Substitutions in a minibinder against Treponema phosphoglycolate phosphatase

Target phosphatase: MCTRSRYTDKEKNRDILLLGALFITMRPMTRACIFDLDGTLTNTLETIAYFVNMQAAHYHLPPIPSEKFALFLGDGSRALIQRVLAHYGAAAQTISEDEFLQRYCLAYEADFLQRCTVYPGVPEMLVELKRRRIELAILSNKPHSIAQKVASAFFGDNVFSVVLGQREGVPVKPDPAGLFEILRTLNVETAEALFVGDTAVDIRTASAAQVRSVGVLWGFRDATELSQAQAHVLIRTPAELLQHLSF

Starting binder: DRDRRAVRRFLAREDREDLRVFDRLDEGEQRRLARVGRLTSGASPRARLRALSLQLAIVVVDRAERQ

Structure prediction before any mutation:
Amino acid sequence: MCTRSRYTDKEKNRDILLLGALFITMRPMTRACIFDLDGTLTNTLETIAYFVNMQAAHYHLPPIPSEKFALFLGDGSRALIQRVLAHYGAAAQTISEDEFLQRYCLAYEADFLQRCTVYPGVPEMLVELKRRRIELAILSNKPHSIAQKVASAFFGDNVFSVVLGQREGVPVKPDPAGLFEILRTLNVETAEALFVGDTAVDIRTASAAQVRSVGVLWGFRDATELSQAQAHVLIRTPAELLQHLSF
Amino acid sequence: DRDRRAVRRFLAREDREDLRVFDRLDEGEQRRLARVGRLTSGASPRARLRALSLQLAIVVVDRAERQ
């Protein structure tokens, strides 16, 4: 029955805590996570090196050590082949870029799981995201048919709602065209999405679309590159993503 | 069928807890696992197990959503 005649310090602290809780619950919740494939979900460094070096052997070129491929990857298969041919320099001056690329893609698609693994913690992260009813998608600069096959094999057809790779006539990352297509398909606004990737290309894609980005430190590139590209947050393990699903 | 028996045999060797979950699945769910098992036959046993374990976990999540 007593009406408030004084506003106490304990009542002020409770009200501050309640207001803070309201601001947290009013933040946009993440409704979708869009992932890069190579270097984020799957470790394909050895896979890609294997198929490039198979084509190099066809052209009588010495193999490139696998570790160098981390710097060749991220900008799509044509850029990869261009960098490989540039690495060989004069020894490759008579080699057709288009032929090398075609041979590489055909060989890769025929044996697409060669030396490929899923990063530790990724399956557990995906299960938890699904439990929270977060939409999952893949946006990769990998050729579309290969990206679809890799995703189907390692994740089945019931985890990712959309899987997009490189397609003729559609600009690759860092152009945001593929990201906008995914968001439109999922009926998800940019403020409700996270883009998760391991290279500056991924971070720039997110920035171009005004989507928040998560840089992962277990993939092909390091914290310096991801910070310089202005990733919103950097994480060391897949489980850490679950701490960043509220903005 | 043949693919489901292959998956069952693989899980019996690699992970008994996953085998127990697999044996409780309905036929449609087991066929989904069998498809992943077939698609990953060119991968290492560890990579194949991870793919199958993920699919088992997703089936469990999907069942909980239906209830």

The site is a largely helical patch of the target, with nonpolar P123, V127, A153, F154 and F155 alongside charged K130 and R131. The 67-residue binder meets it mainly through helices 3 and 4; every residue numbered above 100 is the target's. All structures and binding outcomes here are predictions, with no measurements behind them. The starting binder is the current lead until a mutant outranks it.

1. Binder I58 rests against target V127, K130 and V159, and V61 against R131. Does I58E/V61A hurt binding? Prediction: Yes, severely. No reliable bound arrangement emerges. Placing a charge beside two valines while trimming a neighboring contact probably undermines the packing.

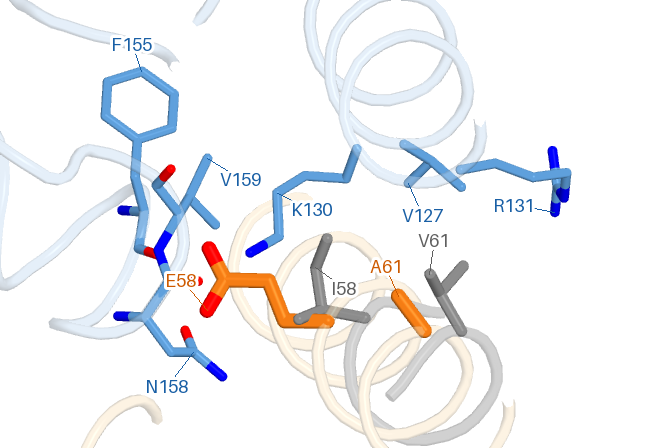
I58E/V61A laid onto the earlier pose, with old side chains gray, new ones orange and target residues, including V127, K130 and R131, blue. Here and below, any dashes link polar atoms that lie close in one sampled model; only those that persist from model to model count as bonds in the text.

2. L39, in helix 3, touches target A153. Would L39H outcompete the current lead? Prediction: No, it would plausibly lose by a wide margin. The mutant cannot be placed with confidence, suggesting that polar histidine is a poor partner for alanine's methyl group.

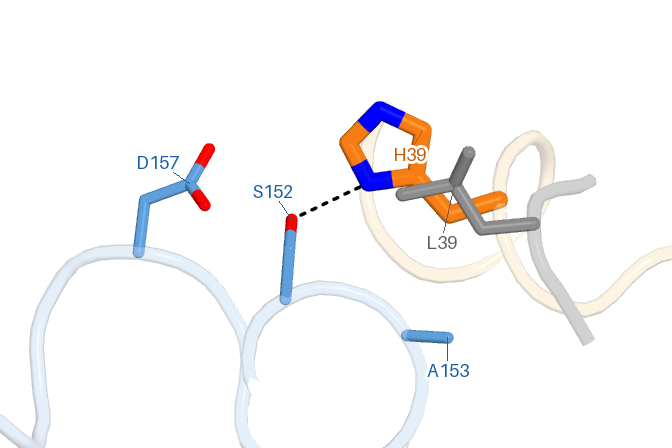
L39H beside target S152, A153 and D157.

3. Q55 hydrogen-bonds to target N158 and the F155 backbone, while I58 covers V127, K130 and V159. Would Q55S/I58Q count as affinity maturation? Prediction: No, it sharply erodes affinity. The binding mode becomes uncertain. Serine may be too short for those bonds, or glutamine too polar for the valines.

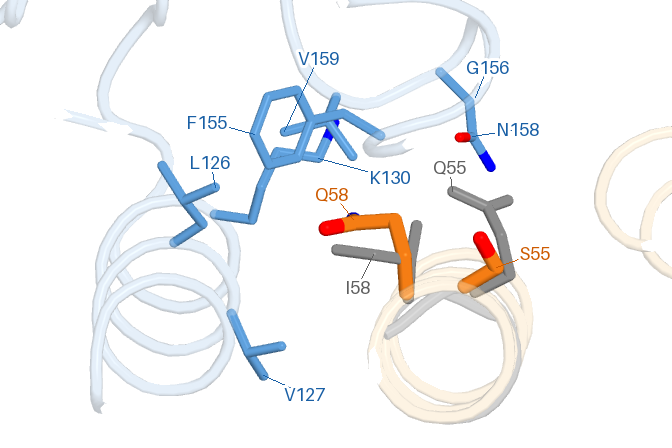
Q55S/I58Q laid onto the earlier pose, near target V127, F155, N158 and V159.

4. L54, in helix 4, lies against target P123 and F155. Does L54F hurt binding? Prediction: No, it helps greatly. F54 keeps both partners and adds L126, V127 and V159, while binder D62 gains a salt bridge to K130. The ring appears to fill a hydrophobic hollow that leucine only partly occupies. This mutant becomes the current lead.

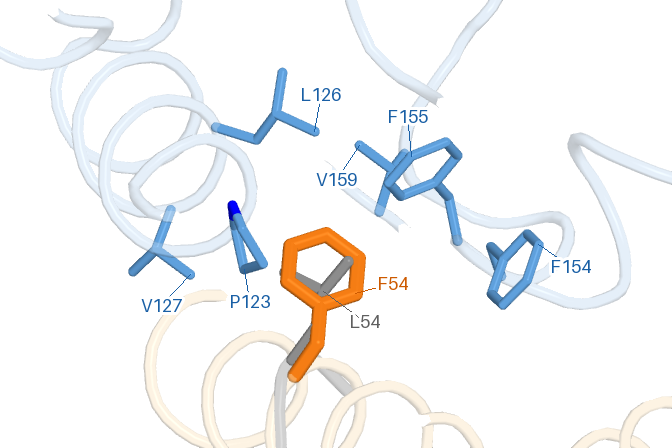
L54F among target P123, L126, V127, F155 and V159.

5. A51 touches target F154, and Q55 bonds to N158 and the F155 backbone. Would A51W/Q55I outcompete the current lead? Prediction: No, it would likely lose badly. No dependable complex results. Tryptophan may be too bulky, and isoleucine's side chain cannot hydrogen-bond; either could be responsible.

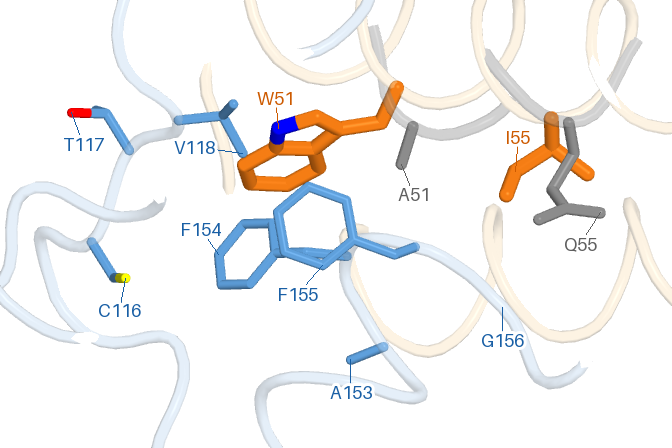
A51W/Q55I near target V118, F154 and F155.

6. V36 only grazes target S152, A153 and G156. Would V36Y be an affinity-maturing change? Prediction: No, it erodes affinity. Y36 bonds to the A153 and F154 backbones and contacts F154 and G156. However, binder R35 loses its salt bridge to D157, and L39 leaves S152 and A153. The large ring seems to displace its helix 3 neighbors.

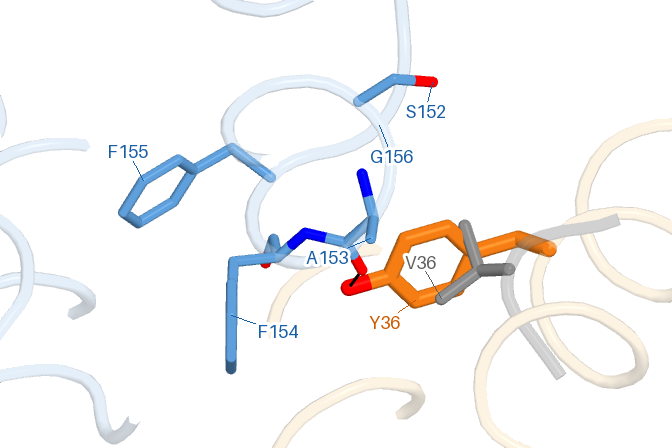
V36Y beside target A153, F154 and G156.

7. R50 brushes target V118, and V60 makes no lasting contact. Does R50Q/V60L hurt binding? Prediction: No, it helps. Q50 settles against V118 and bonds to its backbone, while L60 stays off the target. Binder A47 gains contact with F154, though the Q55 bond to N158 and the D62 bridge to K130 drop out. Glutamine's fit may explain the gain, but it is not tested alone. Both substitutions carry forward.

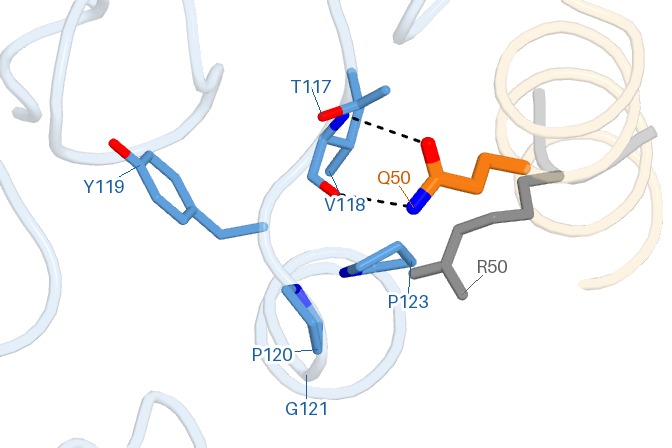
R50Q near target V118 and P123.

8. Q55 bonds to the target's F155 backbone, while E65 scarcely reaches K130 and R133. Would Q55F/E65K outcompete the current lead? Prediction: No, it would plausibly fall far behind. F55 has no stable contact. K65 bonds to the K130 backbone and lies against R131 and R133, bringing positive charge close to R133. The lost bond and repulsion may both contribute.

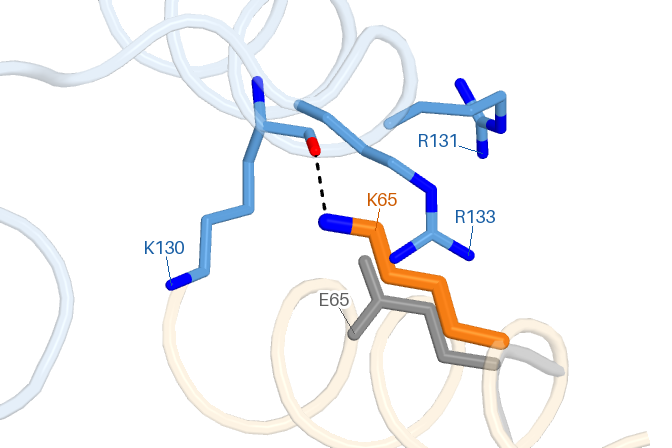
E65K beside target K130, R131 and R133.

9. R32 skims target N158, and T40 contacts L113 and A153. Would R32Q/T40V mature affinity? Prediction: No, affinity stays about flat. Q32 remains marginal and V40 keeps only A153, while Q55 regains N158 and D62 regains K130. Gains and losses may cancel, and neither substitution is kept.

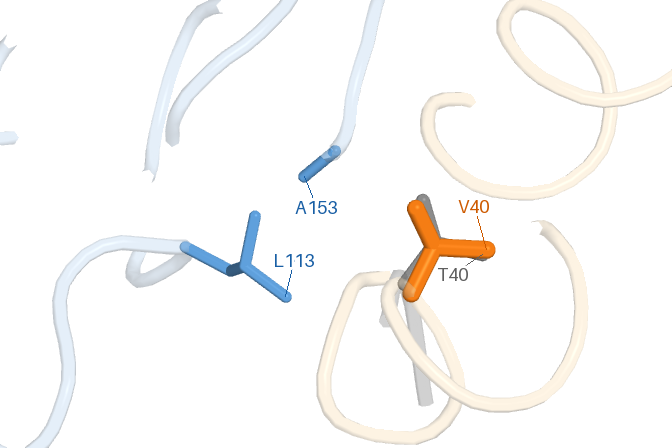
T40V near target L113 and A153.

10. F54 nestles among target P123, L126, V127, F155 and V159, while E65 grazes K130 and R133. Does F54G/E65R hurt binding? Prediction: Yes, greatly. G54 hardly reaches P123 and V127, and Q55 loses its backbone bond. R65 bonds to the K130 backbone but sits near the like charges of K130 and R133. An emptied hollow, a more flexible helix and repulsion probably outweigh new packing by binder R32 and R35.

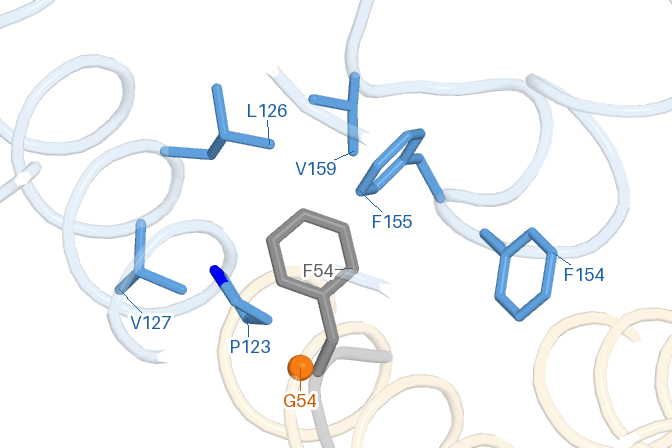
F54G facing target P123, V127 and F155.

11. L33 has no persistent target contact, and E65 lies at the fringe of K130 and R133. Would L33V/E65H outcompete the current lead? Prediction: Yes, plausibly it would. H65 bonds to the R131 backbone and rests against R131 and R133, while V33 stays uninvolved. R32 picks up N158, Q50 adds P123 but loses its V118 hydrogen bond, and A47 leaves F154. A mostly neutral ring may suit the arginines, although V33 could contribute indirectly. This mutant becomes the current lead.

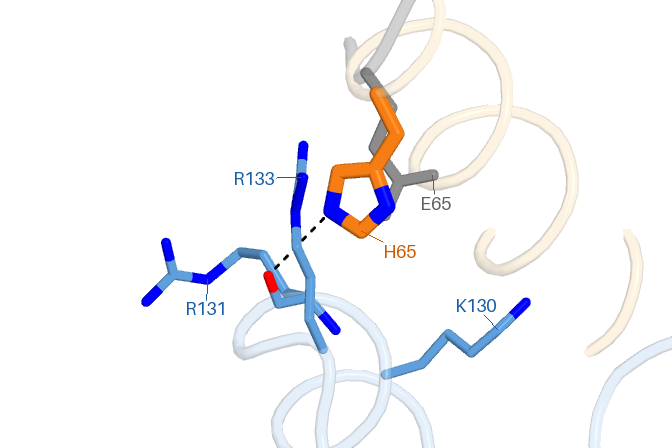
E65H beside target K130, R131 and R133.

12. F54 contacts target P123, L126, V127, F155 and V159. Would F54W count as affinity maturation? Prediction: No, affinity falls steeply. W54 touches P123, F154 and F155, giving up the rest. Q50 loses its packing and Q55 its backbone bond. The hollow apparently accommodates phenylalanine but not the larger indole.

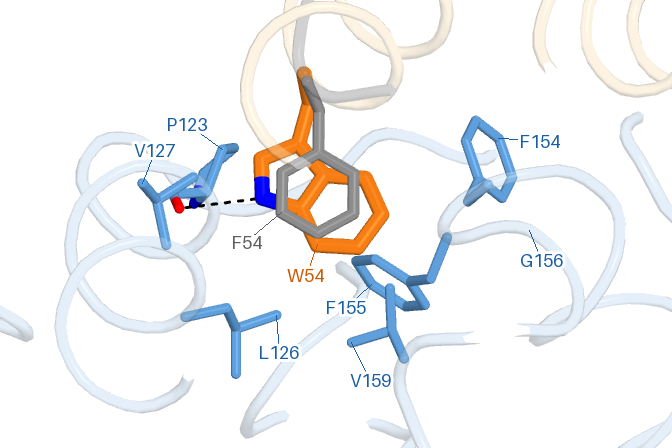
F54W among target P123, V127, F154 and F155.

13. R35 forms a salt bridge with target D157. Does R35K hurt binding? Prediction: No, binding is essentially unchanged. Lysine keeps the bridge, so either positive side chain seems adequate. The current lead retains arginine.

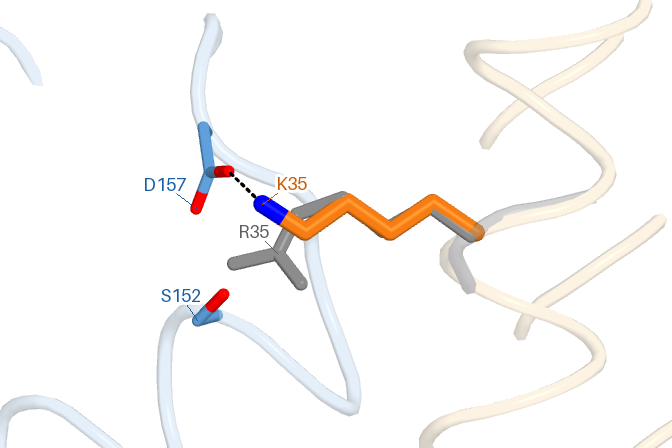
R35K near target S152 and D157.

14. A51 touches target F154, and in the current lead D62 pairs with K130. Would A51M/D62Y outcompete that lead? Prediction: No, plausibly it would lose. M51 still meets F154, while Y62 trades the salt bridge for contact with K130 and N158 and a bond to the N158 backbone. A43 loses L113, and Q50 loses V118. Added bulk or the missing charge pair may be the cost.

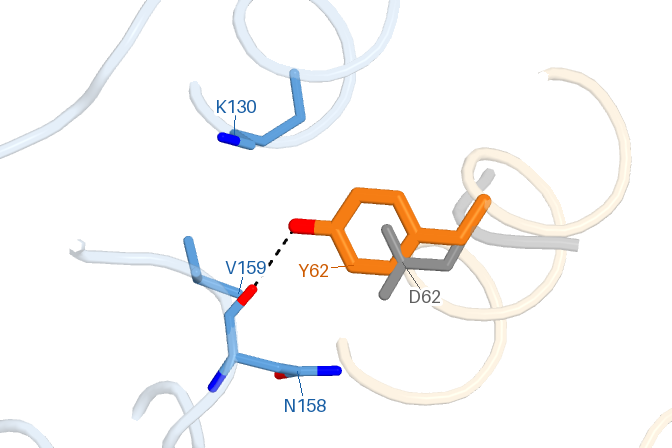
D62Y beside target K130, N158 and V159.

15. D15 sits in a binder loop without a regular target partner. Would D15S mature affinity? Prediction: No, affinity stays roughly level. Serine finds no partner either, which likely explains the indifference. It is not kept.

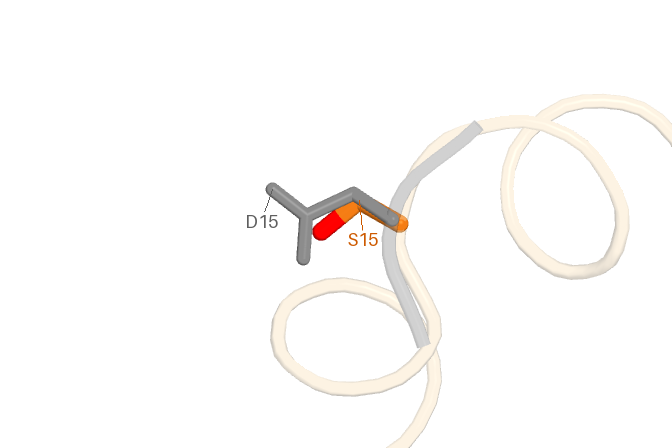
D15S, with no target residue close enough to draw.

16. V36 lightly brushes target S152, A153 and G156, and loop residue A43 touches L113. Does V36P/A43G hurt binding? Prediction: Yes, badly. Neither new residue holds a contact, R32 loses N158, and T40 loses A153. Proline may distort helix 3, while glycine removes the methyl group and may loosen the loop.

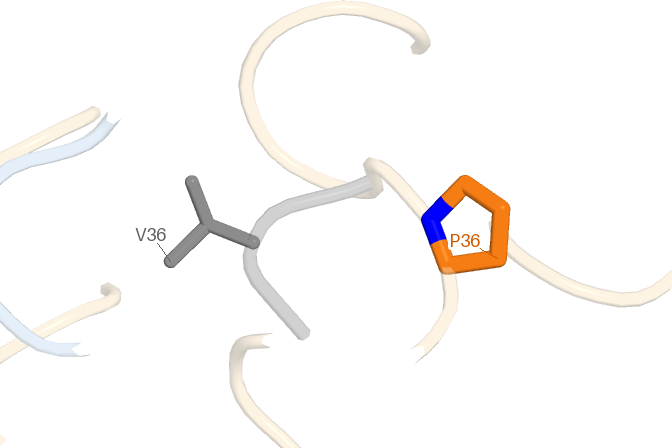
V36P, with the old binder laid onto the new pose and no target residue close enough to draw.

17. G42 just reaches target L113, while H65 bonds to the R131 backbone and contacts R131 and R133. Would G42Y/H65D outcompete the current lead? Prediction: No, it would likely lose. Y42 finds no steady partner, and D65 swaps histidine's contacts for a salt bridge to R133. T40 gains L113, and Q50 regains its V118 backbone bond. Histidine's fit may be worth more than a charge pair, but the contacts do not settle the cause.

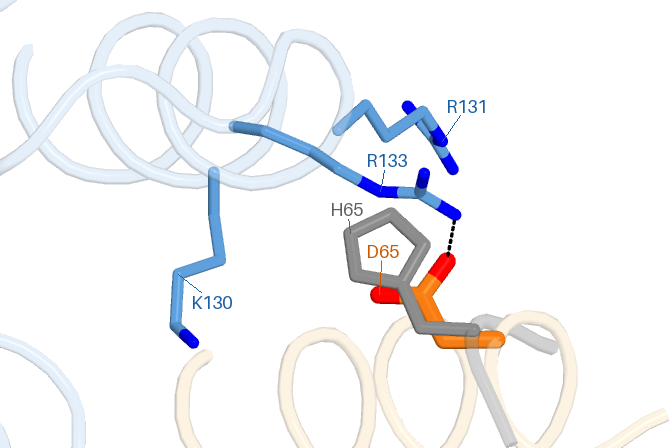
H65D beside target K130, R131 and R133.

18. S41 lies in a binder loop with no sustained target contact. Would S41A be an affinity-maturing change? Prediction: No, affinity stays about flat. Alanine also stays clear of the target, so the hydroxyl appears dispensable. The current lead stands.

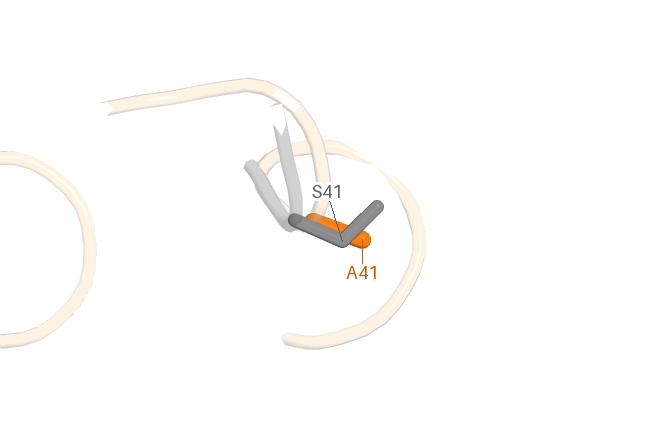
S41A, with no target residue near enough to show.

The best design is mutant 11, which carries L33V/R50Q/L54F/V60L/E65H and is predicted to bind far better than the start, with a confidently modelled interface.

Final binder: DRDRRAVRRFLAREDREDLRVFDRLDEGEQRRVARVGRLTSGASPRARLQALSFQLAIVLVDRAHRQ

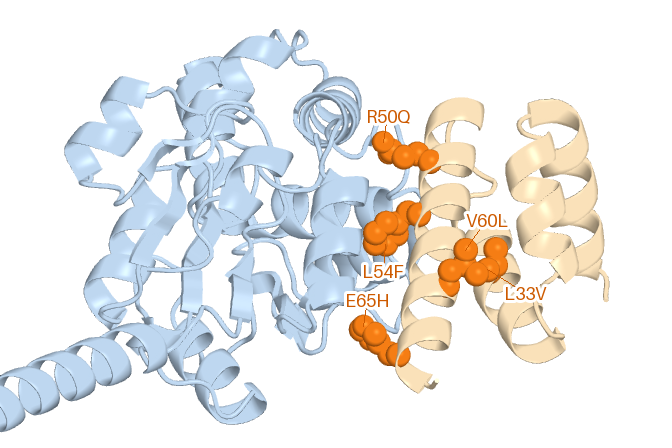
The final complex, with the target pale blue, the binder pale orange and side chains that differ from the start as orange spheres.

What does this target want from a binder? The predictions favor a hydrophobic center on helix 4, above all phenylalanine at position 54 against target P123, L126, V127, F155 and V159. Leucine seems too small there and tryptophan too large. Around it they favor a small A51, nonpolar I58 and V61, and Q55 bonding to the F155 backbone. At the edges, the favored design sets Q50 against V118, D62 opposite K130, and H65 against R131 and R133. These surrounding preferences are less certain because they come from paired substitutions.

On helix 3, the predictions favor leucine at 39 against target A153, a compact valine at 36, and arginine or lysine at 35 for D157. They disfavor histidine at 39 and tyrosine at 36. They also disfavor combinations that put proline in helix 3, make position 58 polar, replace Q55, or set a positive charge at 65 beside the target's basic residues.